The target is a Bacillota protein containing an AbiEi family antitoxin domain, from a type IV toxin-antitoxin system.

Target sequence: MIYTTNMLLEKYSNYSNAYNKIQRDCKNGKLVKLMRGLYEDNPSVSPHLCSGYIYGPSYISFDYVLSQSGLIPEYVPNITCATFRKNKVKQYDTPLGSFIYRDIPPEVFPLATIARIEDGYSYIIATPEKALCDKLYSIPQVSSVSAFEELMFDNLRIDKYELNKLDWEIIKSIAPKYNKRNLDYLLKYHAKETEK

The binder is an antibody Fv with a heavy chain (HC) and a light chain (LC).

Starting design: VH: QVQLQQPGAELVQPGTSVRLSCKASGYTLTDYYMHWVKQRPGQGLEWIGEINLDNGNTNYNEKFKTKATLTVDKSSSTAYMQLSSLTSEDSAVYYCTREDIVIGNFEYWGQGTLVTVSA VL: DIQMTQSPASLSASVGETVTITCRASGNVGLYLAWYQQKQGKSPQLLVYNLNFLADGVPSRFSGSESGTQYSLKINSLQPEDFGSYYCQHFYGIRRTFGSGTKLELK

Predicted complex (target, then binder):
């Protein structure tokens, strides 16, 4: 469970010095300090379960989701998250792992995401369709269809079989709202493949 | 320590405009959003809109797009809301409140300005 | 955009009772829902955020919970200072929407 300092002061209100109790529990491994004012009492928690509590509003997206869904072959150890109108890339290096937060357009932020509760933790995660759109938005745009195919299949190493299995009605509904050429090329690629 | 200072009251005539102020102090200017909230007597809270205190970017509740105009004077750390074409339905308390940059909730509130539109 | 339906609109209770206030969202806000307390003639004050995180100085008799798109604020063993109005508010996305409010009155 994740606690703020205030929650721990209340929980330890029967101690003569609750702050010293917090410090002792950190030293003996009963608490993990994630950052100033935020603690986790389960040192074995899967890091992604903590992502929404650290910096928000946010959802898990980008490379983490692409990896978990099999769209890319790489193992992604960092928890990659989307935010909106923060106007910065934010990174938190914690004992549980690294959390990276980057903006996507506010209009698309709430679309095609899933809220989950897992082991008593709440977080939001992009569908694979949304994560692909978020990824293509976050990288430099290309200037031709051939450069786009190189980006997708050579640079990002997107699996064509898994790509074709995506729900393209979701992608069609959200991709134009990014106002990014990479998403326009994504829709053109799909239209071309559908005609075969 | 963050403080948001608002005038206590404004008495105004129908059909006119009023400009409400919210002076912020006690923090380093960064990429923050100031929000405005309306509350009619004995009623609930309505979100009007937001303004970025650094670059002046705004987002409005559609209901208030033609009623309210948000501006900022960065040099004085003062946010402004102008209410136009006042009617009795605009008689309310208007709060400014600052968004927490890390979590996005409304942690700090002004004391509110009571606007009374009298015939 | 997200709509917030709050219930009950008013509630009478005695000191020492336990009460629950609910808020239903028209869509998914995840943990990004807050509760505010407003005492008569005062500004709203942040009470709970991120479902169950207590704002500074808020006692542990306040707790928040979620089930699907339904969000609840529970107040155990009411104290005299707990009477007033309570509002939920989503903060997932640009638009911010408050619930209609619940007035908690001394019986």
């Amino acid at each position: 469970m994740i606690y703020t300092t205030n929650m721990l002061l209340e929980k330890y209100s029967n101690y003569s010095n609750a702050y010293n109790k917090i410090q002792r529990d950190c030293k003996n491994g009963k608490l993990v300090k994630l950052m100033r004012g935020l603690y986790e009492d389960n040192p074995s928690v899967s890091p992604h379960l903590c992502s929404g509590y650290i910096y928000g509003p946010s959802y898990i997206s980008f490379d983490y989701v692409l990896s978990q869904s099999g769209l890319i072959p790489e193992y992604v150890p960092n928890i990659t998250c989307a935010t909106f109108r923060k106007n910065k890339v934010k990174q938190y290096d914690t004992p549980l792992g690294s959390f990276i937060y980057r903006d996507i357009p506010p209009e698309v932020f709430p679309l095609a995401t899933i809220a989950r509760i897992e082991d008593g933790y709440s977080y939001i995660i992009a569908t694979p369709e949304k994560a692909l759109c978020d990824k293509l938005y976050s990288i430099p745009q290309v200037s031709s269809v051939s450069a786009f195919e190189e980006l997708m299949f050579d640079n990002l190493r997107i699996d064509k079989y898994e790509l074709n299995k995506l729900d393209w009605e979701i992608i069609k509904s959200i991709a134009p709202k990014y106002n990014k050429r990479n998403l326009d090329y994504l829709l053109k690629y799909h239209a071309k493949e559908t005609e075969k | 320590q963050v403080q948001l200072q608002q005038p206590g009251a404004e008495l105004v005539q129908p059909g006119t405009s009023v400009r409400l102020s919210c002076k912020a102090s006690g923090y380093t200017l960064t990429d923050y959003y100031m929000h405005w909230v309306k509350q009619r007597p004995g009623q609930g809270l309505e979100w009007i809109g937001e303004i970025n205190l650094d670059n002046g970017n705004t987002n409005y509740n559609e209901k208030f797009k033609t009623k309210a105009t948000l501006t900022v004077d960065k040099s004085s750390s003062t946010a402004y809301m102008q209410l136009s074409s006042l009617t009795s339905e605009d008689s309310a308390v208007y709060y400014c409140t600052r968004e927490d940059i890390v979590i996005g909730n409304f942690e700090y509130w002004g004391q509110g300005t009571l606007v009374t539109v009298s015939a | 955009d997200i709509q917030m339906t709050q219930s009950p609109a008013s509630l009478s209770a005695s000191v020492g009772e336990t009460v629950t206030i609910t808020c239903r969202a028209s869509g998914n806000v995840g943990l990004y829902l807050a509760w505010y307390q407003q005492k008569q003639g005062k500004s709203p004050q942040l009470l709970v955020y991120n479902l169950n995180f207590l704002a500074d100085g808020v006692p542990s008799r306040f707790s928040g919970s979620e089930s699907g798109t339904q969000y609840s604020l529970k107040i155990n063993s009411l104290q005299p200072e707990d009477f007033g109005s309570y509002y939920c508010q989503h903060f997932y996305g640009i638009r911010r929407t408050f619930g209609s409010g619940t007035k908690l009155e001394l019986k």

The site spans the target's N-terminal residues, the G52–Y59 stretch, the F84–K88 loop and strands around A115 and I124. Numbering is sequential along each chain; binder residues carry HC or LC, and bare residues are the target's.

Nothing here is measured: every structure and every effect on binding is a model's prediction. Each mutant is made from, and compared with, the best design so far, called the reference.

## Mutant 1

In what direction, if any, would LC F53S move predicted binding?

Result: Downward. In CDR-L2, LC F53 rests against I2, T4, M7, L38 and Y53. Serine makes no lasting contact, and the pose shifts. This largely hydrophobic patch probably needs a bigger, nonpolar partner.

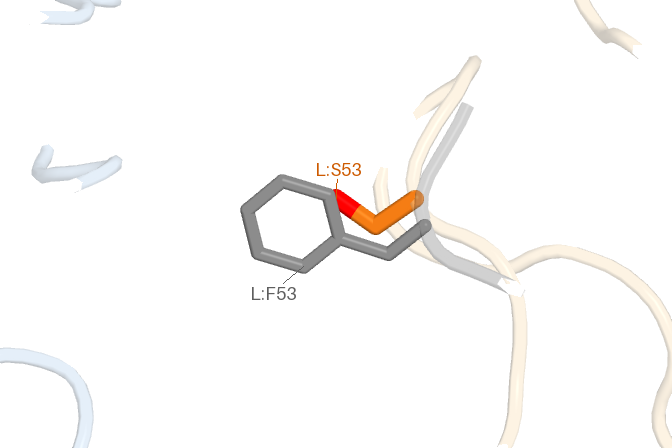
LC F53S, with the old binder laid onto the new pose, the old side chain gray and the new orange; target residues, blue in these close-ups, are too distant to draw. Only one of the repeated predictions is pictured each time, with dashes for its possible hydrogen bonds; the text follows the consensus of the predictions, so the two can differ.

## Mutant 2

Is LC Y32R predicted to strengthen or weaken binding?

Result: Neither; it stays about the same, and the reference stands. In CDR-L1, LC Y32 hydrogen-bonds to G52 and S58 and lies against P57 and I124. Arginine instead bonds to T113 and the P110 backbone and leans on T113–A115. The pose is different, so a similar outcome need not mean an equivalent side chain.

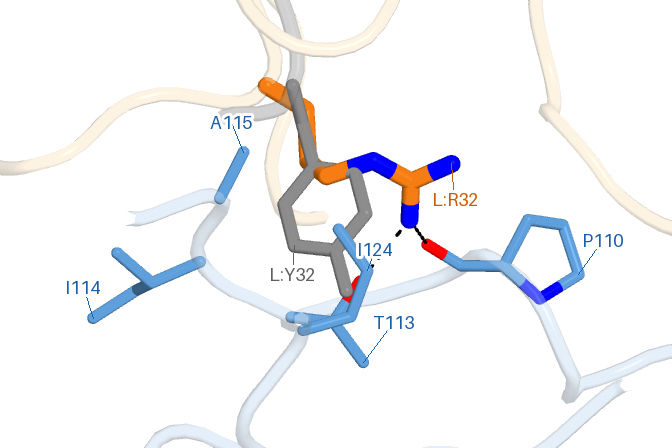
LC Y32R near P110, T113–A115 and I124, with the old binder laid onto the new pose.

## Mutant 3

True or false: HC D31R with LC N28Y strengthens predicted binding.

Result: False; it gets much weaker. In the reference, HC D31 hydrogen-bonds to N87 and LC N28 touches A115. The mutant cannot be placed reliably. Positive charge near the basic R85–K88 stretch may hurt, as may the added bulk near A115.

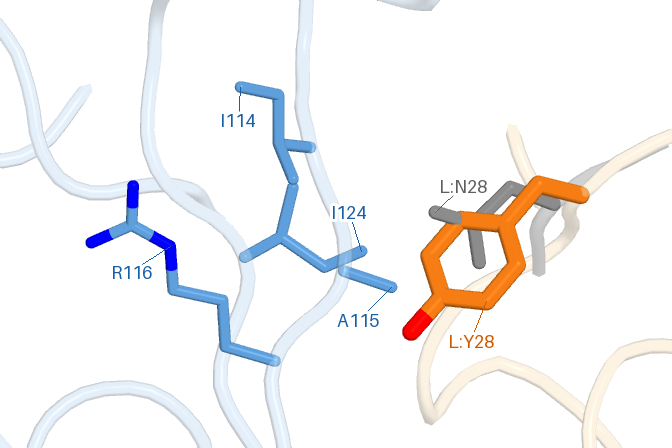
LC N28Y near I114–R116 and I124, laid onto the earlier pose.

## Mutant 4

Which way, if any, would HC D31L with HC E99T move predicted binding?

Result: Sharply downward. The HC D31 hydrogen bond to N87 and the salt bridge from HC E99, in CDR-H3, to R85 both vanish. Neither replacement holds a contact, and the antibody sits differently. Removing acids that face a basic loop is a plausible cause.

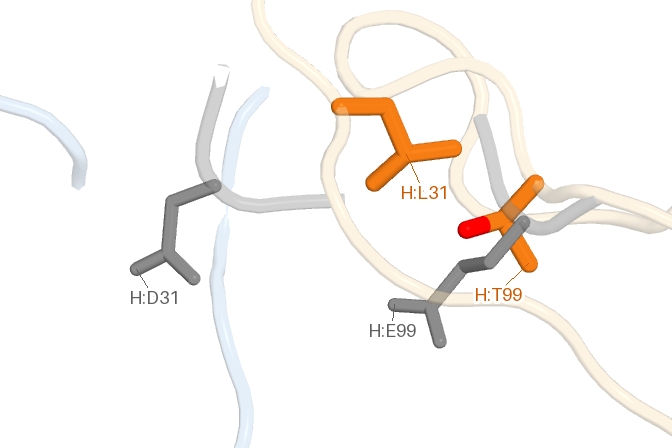
HC D31L and HC E99T, with the old binder laid onto the new pose and no target residue near enough to draw.

## Mutant 5

Is HC E99Y with LC Y32F predicted to strengthen or weaken binding?

Result: To weaken it greatly, leaving no trustworthy pose. One edit removes a charged partner of R85; the other removes the hydroxyl suited to bonding with G52 and S58. Either loss could be responsible.

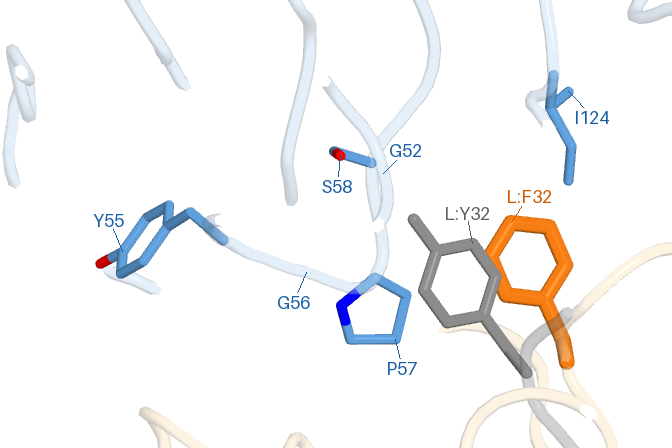
LC Y32F near G52, Y55–S58 and I124, laid onto the earlier pose.

## Mutant 6

True or false: LC L31G strengthens predicted binding.

Result: False; it falls steeply. LC L31, in CDR-L1, nestles against G52, Y53 and S122, whereas glycine only grazes I124. The pose shifts, parting LC N28 from A115 and LC F53 from M7, and breaking the LC E66 hydrogen bond to S122. Leucine's bulk apparently seats its neighbors too.

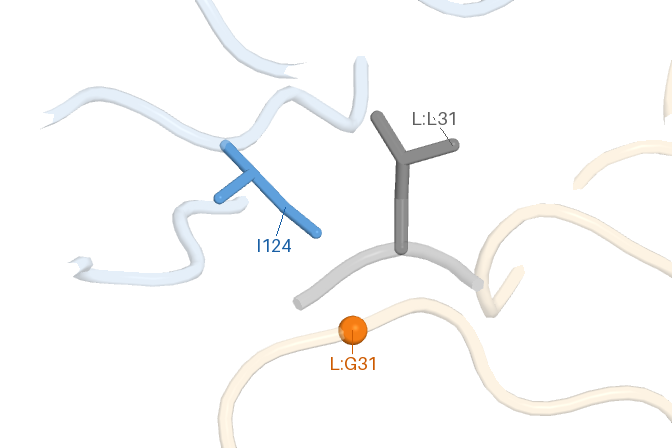
LC L31G near I124, with the old binder laid onto the new pose.

## Mutant 7

In what direction, if any, would HC Y33E with LC F53N move predicted binding?

Result: Far downward, with no dependable pose. The edits remove the ring against R85 and the ring on the patch around M7. Asparagine probably suits that patch poorly, as serine seems to, but the blame cannot be divided.

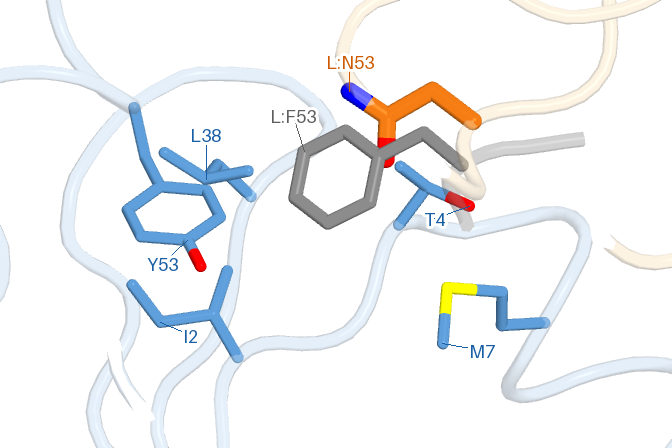
LC F53N near I2, T4, M7, L38 and Y53.

## Mutant 8

Is HC I101G predicted to strengthen or weaken binding?

Result: To strengthen it, so this mutant becomes the reference. This CDR-H3 position hydrogen-bonds to K86 through its backbone, which glycine still does, and LC Y32 gains packing against G52. Isoleucine may fit poorly beside charged K88, though the contacts hardly explain the gain.

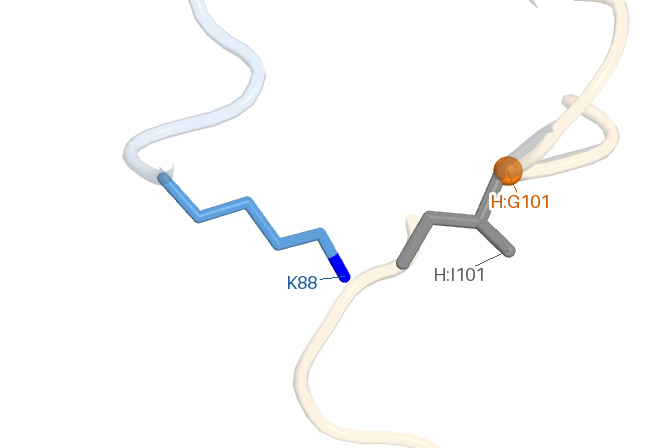
HC I101G near K88.

## Mutant 9

True or false: HC G104A with LC F53Y strengthens predicted binding.

Result: False; it gets weaker. HC G104 only brushes G56 and P57, while alanine presses on P57. The new tyrosine bonds to the I2 backbone but leaves L38. LC Y32 loses its G52 packing and LC E66 its bond to S122, so local gains may come at a cost elsewhere.

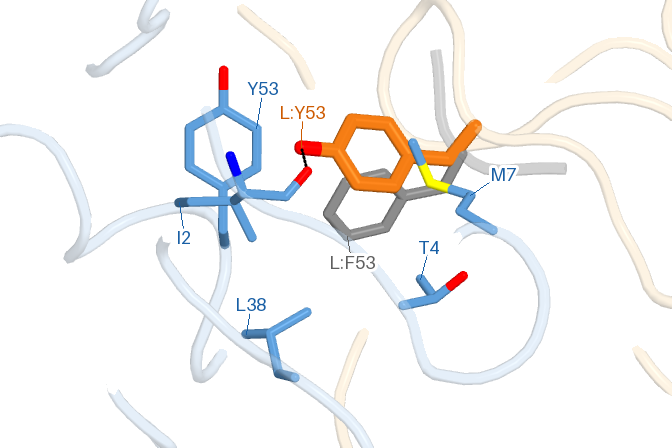
LC F53Y near I2, T4, M7, L38 and Y53.

## Mutant 10

Which way, if any, would HC G101E with HC V102R move predicted binding?

Result: Upward, and both edits enter the reference. HC E101 keeps the backbone bond to K86, adds a salt bridge to K88, and both bonds to and lies against Y55. HC R102 keeps valine's Y55 packing and backbone bond to G56, while reaching M35 and bonding to the backbone of Y53 and I54. LC Y32 loses its G52 packing. Long side chains with polar tips seem to suit this surface, though neither edit can be credited alone.

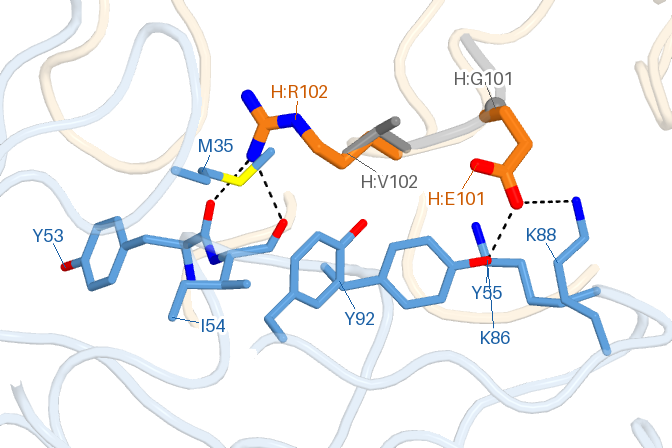
HC G101E and HC V102R near the target's M35, Y53–Y55, K86, K88 and Y92.

## Mutant 11

Is HC N52D with LC Y32K predicted to strengthen or weaken binding?

Result: To weaken it severely; no convincing pose emerges. HC N52 only skims N87, whereas LC Y32 is closely engaged with G52, P57, S58 and I124. Losing the tyrosine is a suspect, but arginine is tolerated there in another pose, so the cause remains uncertain.

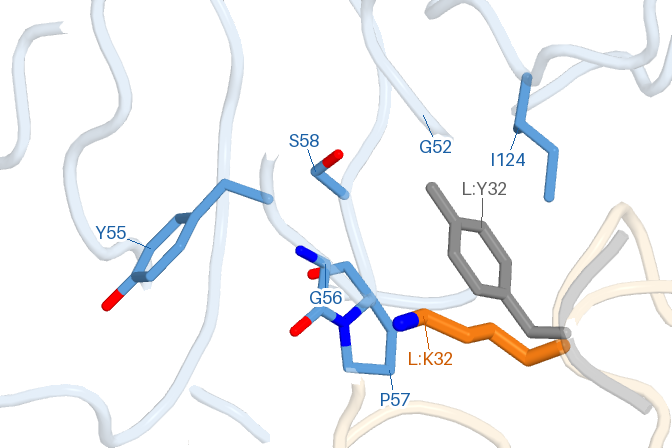
LC Y32K near G52, Y55–S58 and I124, laid onto the earlier pose.

## Mutant 12

True or false: HC N55L with HC E99V strengthens predicted binding.

Result: False; it drops a long way. The faint HC N55 contact with N87 and the HC E99 salt bridge to R85 disappear without replacement. HC E50 stops packing against R85, and LC Y32 loses hydrogen bonds to G52 and S58. Every mutant lacking HC E99 fares badly, suggesting its charge matters, although each carries a second edit.

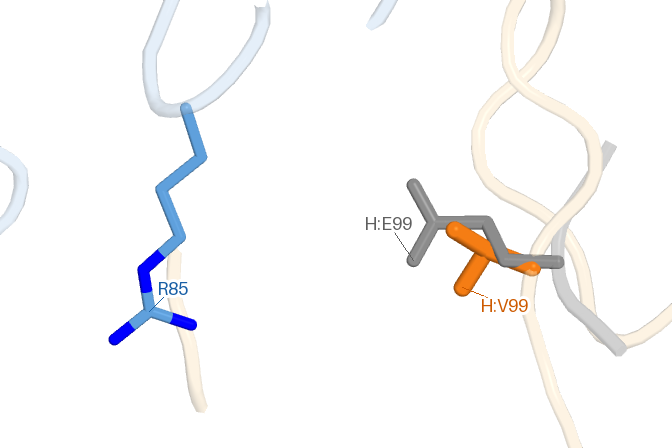
HC E99V near R85.

## Mutant 13

In what direction, if any, would HC Y33W move predicted binding?

Result: No direction; it roughly stays put, and tyrosine is retained. Both residues, in CDR-H1, lie against R85 and hydrogen-bond to its backbone. Either aromatic ring appears able to do the job.

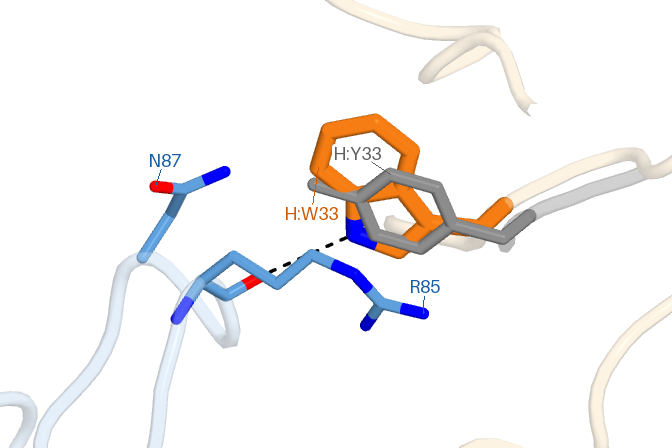
HC Y33W near R85 and N87.

## Mutant 14

Is LC G30D with LC R96W predicted to strengthen or weaken binding?

Result: To weaken it substantially. LC G30 lightly touches A115, S122 and I124; aspartate presses against hydrophobic I124. Tryptophan removes the like charge of LC R96 near R85 but scarcely reaches that residue. LC F91 gains F84, yet LC N28 leaves A115, LC E66 leaves I117, and LC Y32 loses a bond to S58. Crowding in CDR-L1 may outweigh any relief of repulsion.

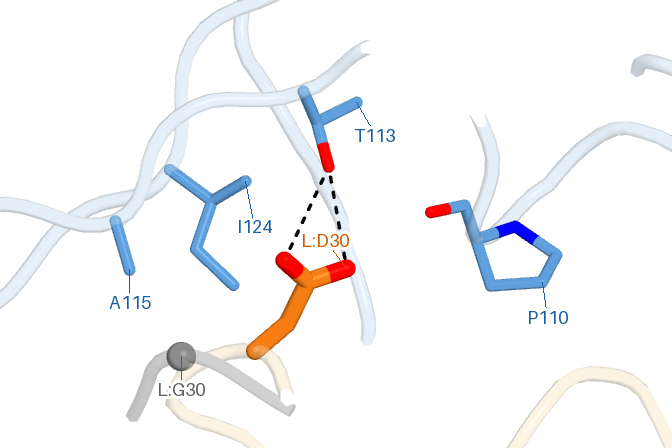
LC G30D near P110, T113, A115 and I124, with the old binder laid onto the new pose.

## What the target wants

Mutant 10 is the best design overall. It differs from the start by HC I101E and HC V102R and is predicted to bind far better, with a confidently modelled interface.

Final design: VH: QVQLQQPGAELVQPGTSVRLSCKASGYTLTDYYMHWVKQRPGQGLEWIGEINLDNGNTNYNEKFKTKATLTVDKSSSTAYMQLSSLTSEDSAVYYCTREDERIGNFEYWGQGTLVTVSA VL: DIQMTQSPASLSASVGETVTITCRASGNVGLYLAWYQQKQGKSPQLLVYNLNFLADGVPSRFSGSESGTQYSLKINSLQPEDFGSYYCQHFYGIRRTFGSGTKLELK

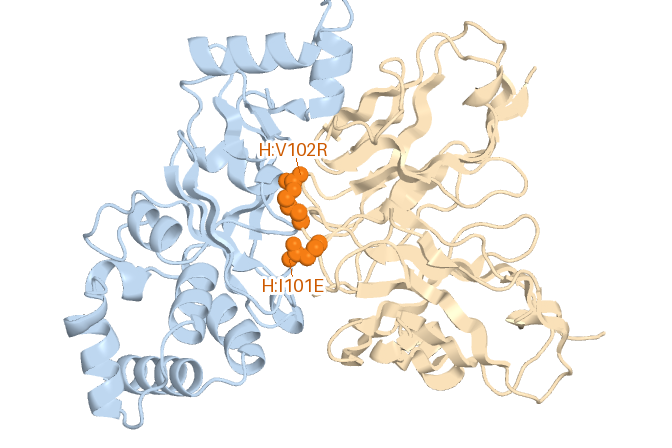
The final complex, target pale blue and binder pale orange, with side chains that differ from the start as orange spheres.

On the heavy chain, the predictions favor acids facing the basic loop: HC E50 and HC E99 at R85, and HC E101 at K88, alongside HC R102 reaching the Y53–G56 backbone. Tyrosine or tryptophan at HC 33 covers R85.

On the light chain, they favor hydrophobic bulk at LC L31, against G52, Y53 and S122, and at LC F53, on the patch around M7. LC Y32 supplies a ring and hydroxyl for G52, P57 and S58 in this pose.

They disfavor shrinking LC L31 or LC F53. Less certainly, since the evidence comes from paired edits, they argue against replacing the acids at HC 31 and HC 99 or enlarging the glycines at LC 30 and HC 104.